How does a nanobody grip a surface where exposed hydrophobic side chains lie among polar and charged groups, spread over strands and loops? Cysteine-rich DPF motif domain-containing protein 1, from Percomorphaceae, poses this problem: a binder must cover greasy patches without stranding polar atoms away from water.

Target sequence: MEESTTENPPKTFTCRLCGFSTAFTYYGQKPPNTRAIVLLEECFVTRDPFSPDKEKFLVLGSTCSLCKTCVCVGSDCSLFYTKRFCMQCVGKHLDQFPHQIQAELAKKSPKAAAL

Starting nanobody: EVQLVESGGGLVQPGGSLTLSCAASGFTFSEYYMAWYRQAPGKKRELVAGIQPIGVPRYADSVKGRFTISRDNAKNSVYLQMNSLRAEDTAVYYCAAALLTESYEEPKIYWGQGTLVTVSS

Every structure here is predicted, and every outcome is computed from the modelled interface rather than measured. Numbering is sequential along each chain and follows no antibody scheme.

At the start, binder Tyr33, Ala35, Tyr37, Leu47, Ala98 and Ile109 surround the target's loop residue Phe50, while CDR2 meets target Phe20, Asp48, Leu58 and Cys72. Each step alters the baseline, the best nanobody so far.

What happens with threonine in place of Ile54 in CDR2 and valine in place of Ile109 in CDR3? The pair is predicted to be deleterious. Ile54 rests against target Phe20 and Cys72, and Ile109 against target Phe50, whereas the variant cannot be placed reliably. Both replacements remove hydrophobic surface, so either could be responsible.

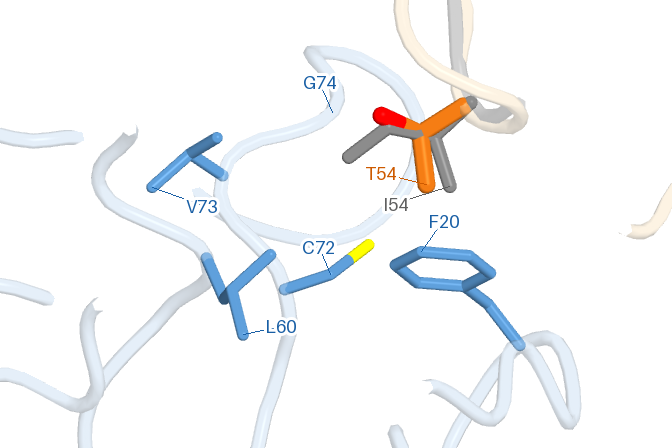
Threonine (orange) in place of Ile54 (gray), overlaid on the earlier pose, with target Phe20 and Cys72 in blue. Throughout, dashed lines are the polar contacts of just the one model drawn; some don't hold up in repeat predictions, and the text doesn't count them.

What about methionine in place of Tyr33 in CDR1, with leucine in place of Tyr104 in CDR3? This step is predicted to be neutral, so the baseline stays. Methionine loses the hydrogen bond to target Thr22 but still covers Pro49, Phe50 and Leu58, and Leu104 leaves target Thr25. New packing elsewhere, against target Gly74 and Thr22, may compensate.

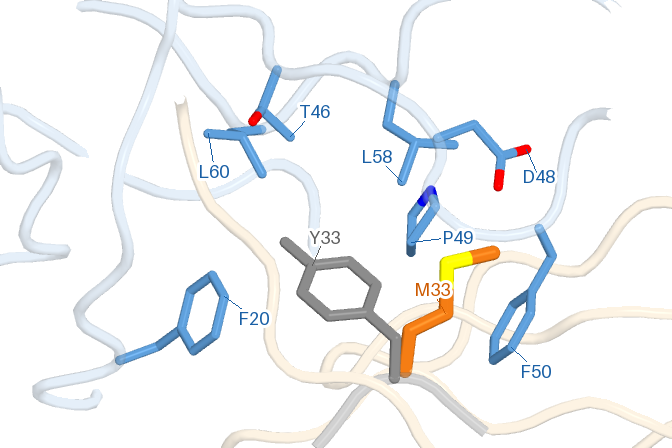
Methionine in place of Tyr33, with target Pro49, Phe50 and Leu58.

How does arginine in place of Glu31 in CDR1 fare? The charge reversal is predicted to be beneficial and enters the baseline. Glutamate has no stable partner and arginine only grazes target Ser21, so direct contact explains little. Binder Glu105 gains a backbone hydrogen bond to target Arg47, which may contribute.

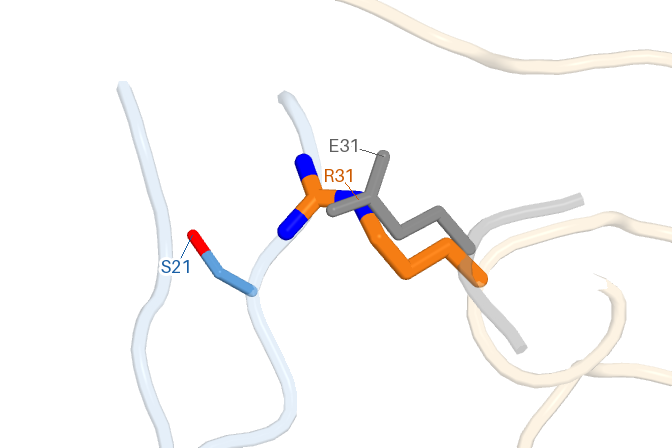
Arginine in place of Glu31, with target Ser21.

What does leucine in place of Gln52 do in CDR2? It is predicted to be neutral and is set aside. Glutamine lies against target Leu58 and hydrogen-bonds to the backbone of Val59, while leucine merely brushes Leu58. Elsewhere, hydrogen bonds to target Thr22 and Thr12 give way to others with Thr46 and Lys11, perhaps an even trade.

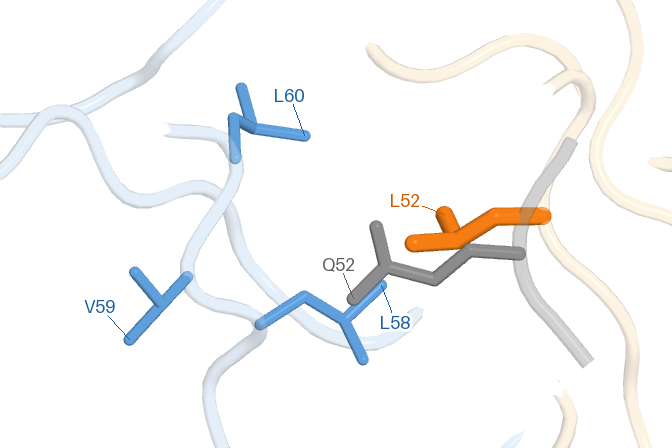
Leucine in place of Gln52, with target Leu58 and Val59.

And lysine in place of Tyr33, together with aspartate in place of Glu102 in CDR3? The combination is predicted to be deleterious, and no dependable pose emerges. Lysine brings a charge where tyrosine covers target Pro49, Phe50 and Leu58. Aspartate may be too short to keep glutamate's hydrogen bond to target Thr12. The two effects cannot be separated.

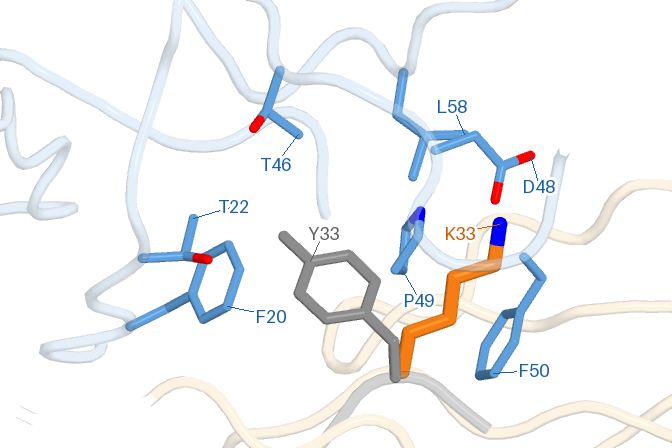
Lysine in place of Tyr33, overlaid on the earlier pose, with target Thr22, Pro49 and Phe50.

What follows from serine in place of Glu102 and arginine in place of Tyr104? Together these CDR3 replacements are predicted to be beneficial, and both are kept. Position 102 gives up target Pro10 and Thr12, and the new side chains only skim target Ala23 and Asn8. Between them, binder Ser103 settles against target Thr25, so the loop may sit better, although Glu105 loses its backbone hydrogen bond.

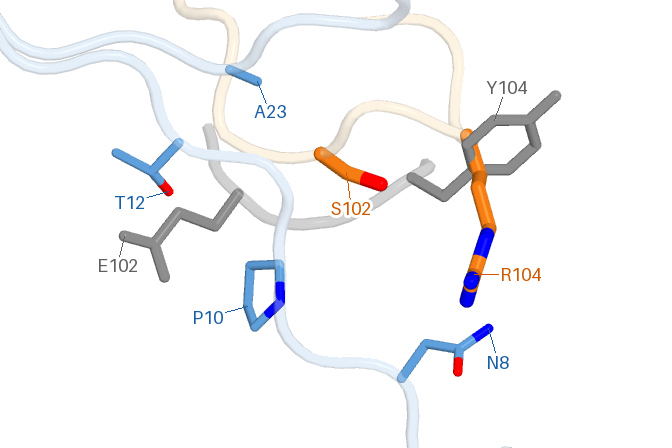
Serine in place of Glu102 and arginine in place of Tyr104, with target Asn8, Pro10, Thr12 and Ala23.

How does leucine in place of Ile109 compare? This replacement is predicted to be strongly deleterious. Isoleucine presses against target Phe50, and its isomer yields no trustworthy pose. With size and hydrophobicity nearly unchanged, the branching of the side chain probably matters.

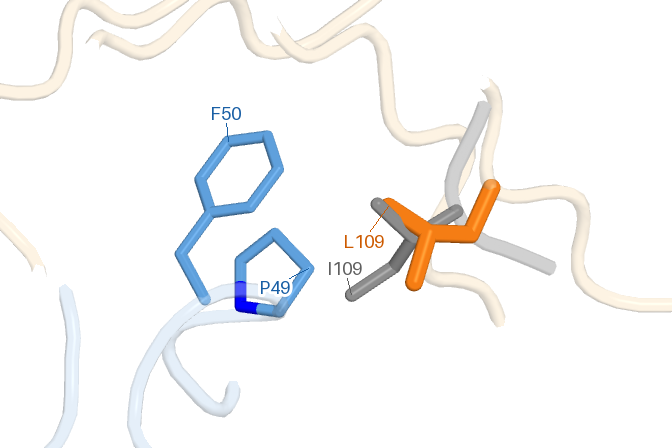
Leucine in place of Ile109, overlaid on the earlier pose, with target Pro49 and Phe50.

What comes of methionine in place of Thr101 in CDR3? It is predicted to be deleterious. Both side chains make only glancing contact with target Ala23, so the contacts leave the result unexplained.

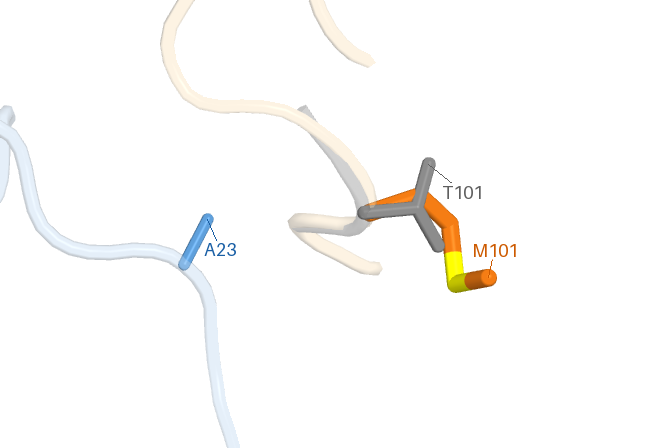
Methionine in place of Thr101, with target Ala23.

How does the design respond to phenylalanine in place of Pro53 in CDR2? The effect is predicted to be strongly deleterious. Proline sits against target Phe20, while the variant has no convincing binding mode. The larger ring may not fit, or the loop may need proline's rigidity.

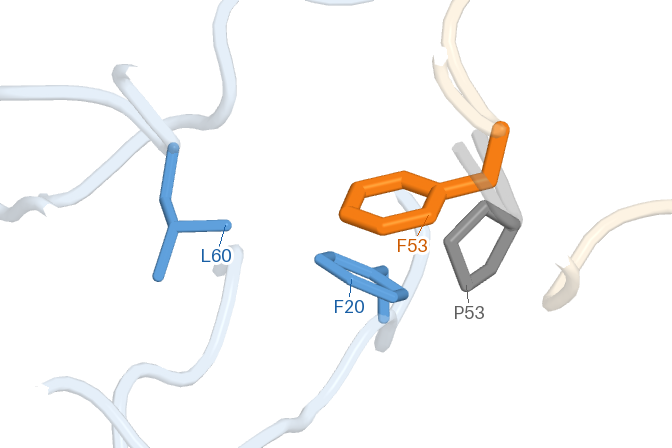
Phenylalanine in place of Pro53, with target Phe20 and Leu60.

What about lysine in place of Arg31? The exchange is predicted to be neutral, and arginine stays. Neither holds a lasting target contact here, and their shared positive charge may make them interchangeable.

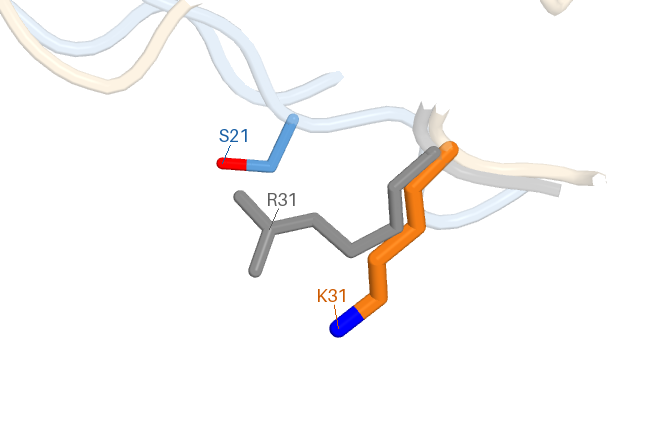
Lysine in place of Arg31, with target Ser21.

Where does asparagine in place of Arg104 lead? The step is predicted to be neutral and leaves the baseline unchanged. A faint contact with target Asn8 becomes a faint one with Arg47. Binder Glu105 regains its backbone hydrogen bond to target Arg47 as binder Glu106 loses a salt bridge to target Lys54, changes that may cancel.

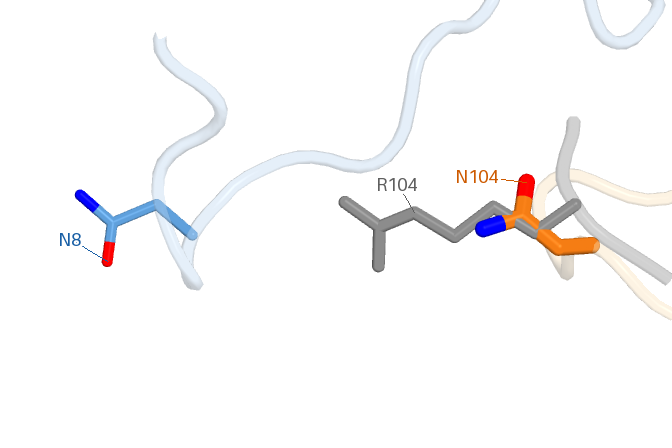
Asparagine in place of Arg104, with target Asn8.

What is the effect of tyrosine in place of Gln52 plus methionine in place of Thr101? The pair is predicted to be strongly deleterious, with no reliable pose. Methionine alone costs less, so tyrosine probably adds to the damage, perhaps by crowding the spot where glutamine meets target Leu58 and Val59.

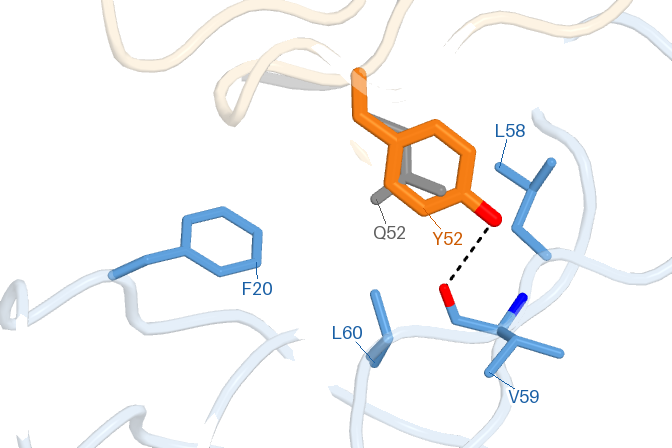
Tyrosine in place of Gln52, with target Phe20, Leu58 and Val59.

How does aspartate in place of Ala97, at the base of CDR3, turn out? It is predicted to be strongly deleterious. Either residue scarcely reaches target Phe50, but binder Gln52 loses its hydrogen bond to target Val59. A charge beside the hydrophobic cluster may unsettle the wider interface.

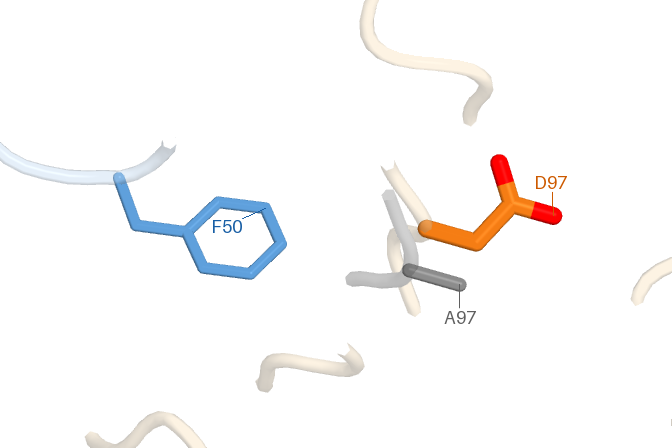
Aspartate in place of Ala97, with target Phe50.

And tyrosine in place of Val56 in CDR2? This replacement is predicted to be deleterious. Tyrosine packs against target Val73, which valine only brushes, so the contacts do not account for the loss. More contact need not mean a better design.

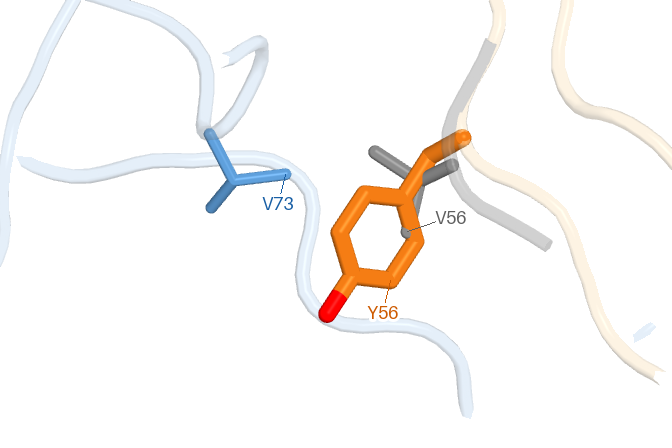
Tyrosine in place of Val56, with target Val73.

What happens with lysine in place of Arg31 and glycine in place of Glu106 in CDR3? The step is predicted to be strongly deleterious. Position 31 remains unengaged, the salt bridge from Glu106 to target Lys54 disappears, and binder Leu100 leaves target Pro49. Lysine alone is neutral, which points to glycine. Since an earlier step loses that bridge without penalty, added loop flexibility may be the larger cost.

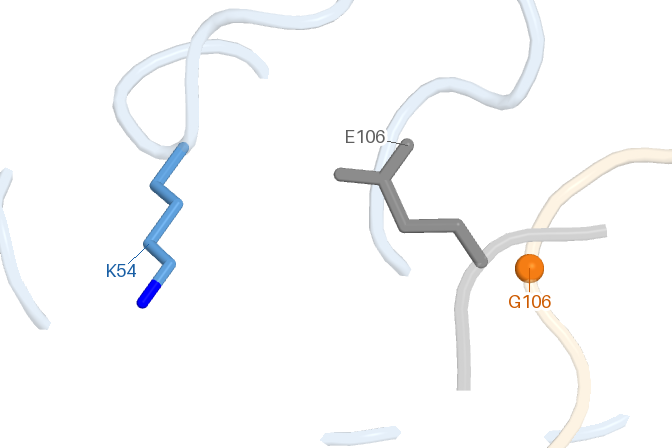
Glycine in place of Glu106, with target Lys54.

What does methionine in place of Ala35 do in CDR1? It is predicted to be strongly deleterious. Alanine lies directly against target Phe50, and the variant finds no credible pose. The longer side chain probably fills space that the ring needs.

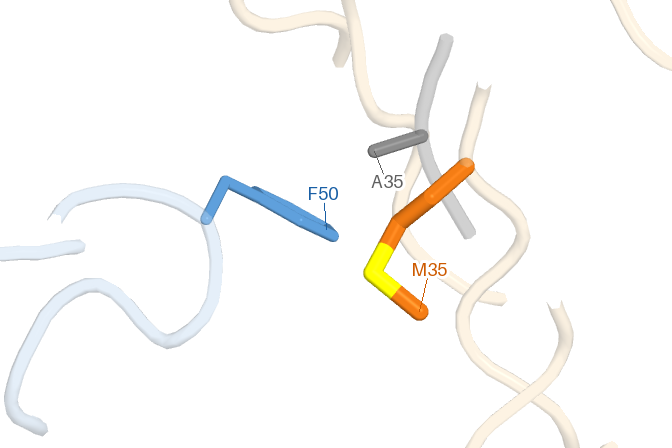
Methionine in place of Ala35, with target Phe50.

How does asparagine in place of Ser103 fare in CDR3? The change is predicted to be neutral, so serine remains. Asparagine keeps the contact with target Thr25 and adds one with Lys11, to no evident advantage.

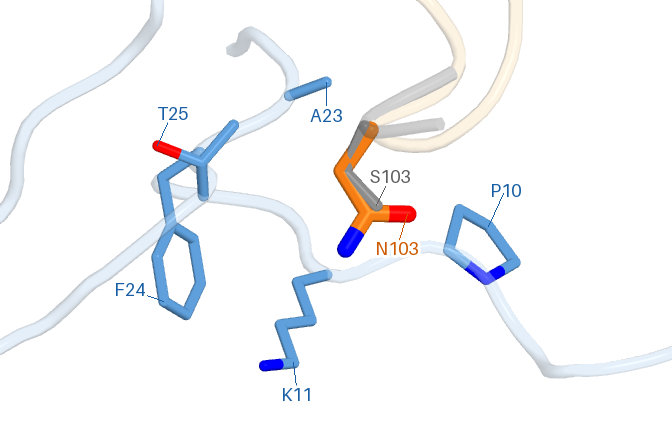
Asparagine in place of Ser103, with target Lys11 and Thr25.

What does leucine in place of Gln52 do on the present baseline? Here it is predicted to be beneficial and is kept. Leucine forfeits the hydrogen bond to target Val59 but now lies snugly against Leu58. Binder Arg58 also reaches that leucine and binder Ala96 meets target Phe50, although the salt bridge to target Lys54 is lost. The earlier, neutral attempt lacks Ser102 and Arg104, which suggests that the benefit depends on CDR3.

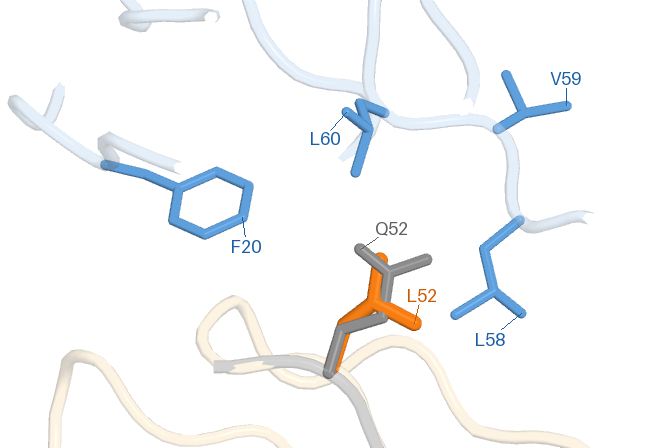
Leucine in place of Gln52, with target Phe20, Leu58 and Val59.

The best design of the series carries Arg31, Leu52, Ser102 and Arg104. It ranks far above the start, and its interface is predicted with moderate confidence.

Final nanobody: EVQLVESGGGLVQPGGSLTLSCAASGFTFSRYYMAWYRQAPGKKRELVAGILPIGVPRYADSVKGRFTISRDNAKNSVYLQMNSLRAEDTAVYYCAAALLTSSREEPKIYWGQGTLVTVSS

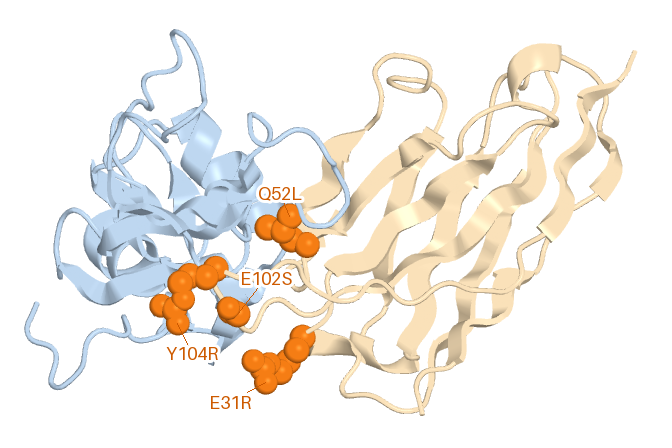
The final complex, with the target pale blue, the binder pale orange and side chains that differ from the start as orange spheres.

What, then, does this target want from a binder? The predictions favor a closely fitted hydrophobic pocket around target Pro49 and Phe50, built from binder Tyr33, Ala35, Tyr37, Leu47, Ala96, Ala98, Leu100, Pro107 and Ile109. Position 35 does better small, and 109 as isoleucine. A second nonpolar patch, binder Leu52, Pro53 and Ile54, covers target Leu58, Phe20, Cys72 and Val73. Polar links accompany the packing: binder Tyr33 and Tyr37 hydrogen-bond to target Thr22 and the Phe50 backbone, while binder Arg58 and Glu106 pair with target Asp48 and Arg47.

At the binder's periphery, the predictions favor a positive residue at 31 and the pairing of serine at 102 with arginine or asparagine at 104. They disfavor bulkier side chains at 35, 53, 56 and 101, aspartate at 97, and probably tyrosine at 52 and glycine at 106.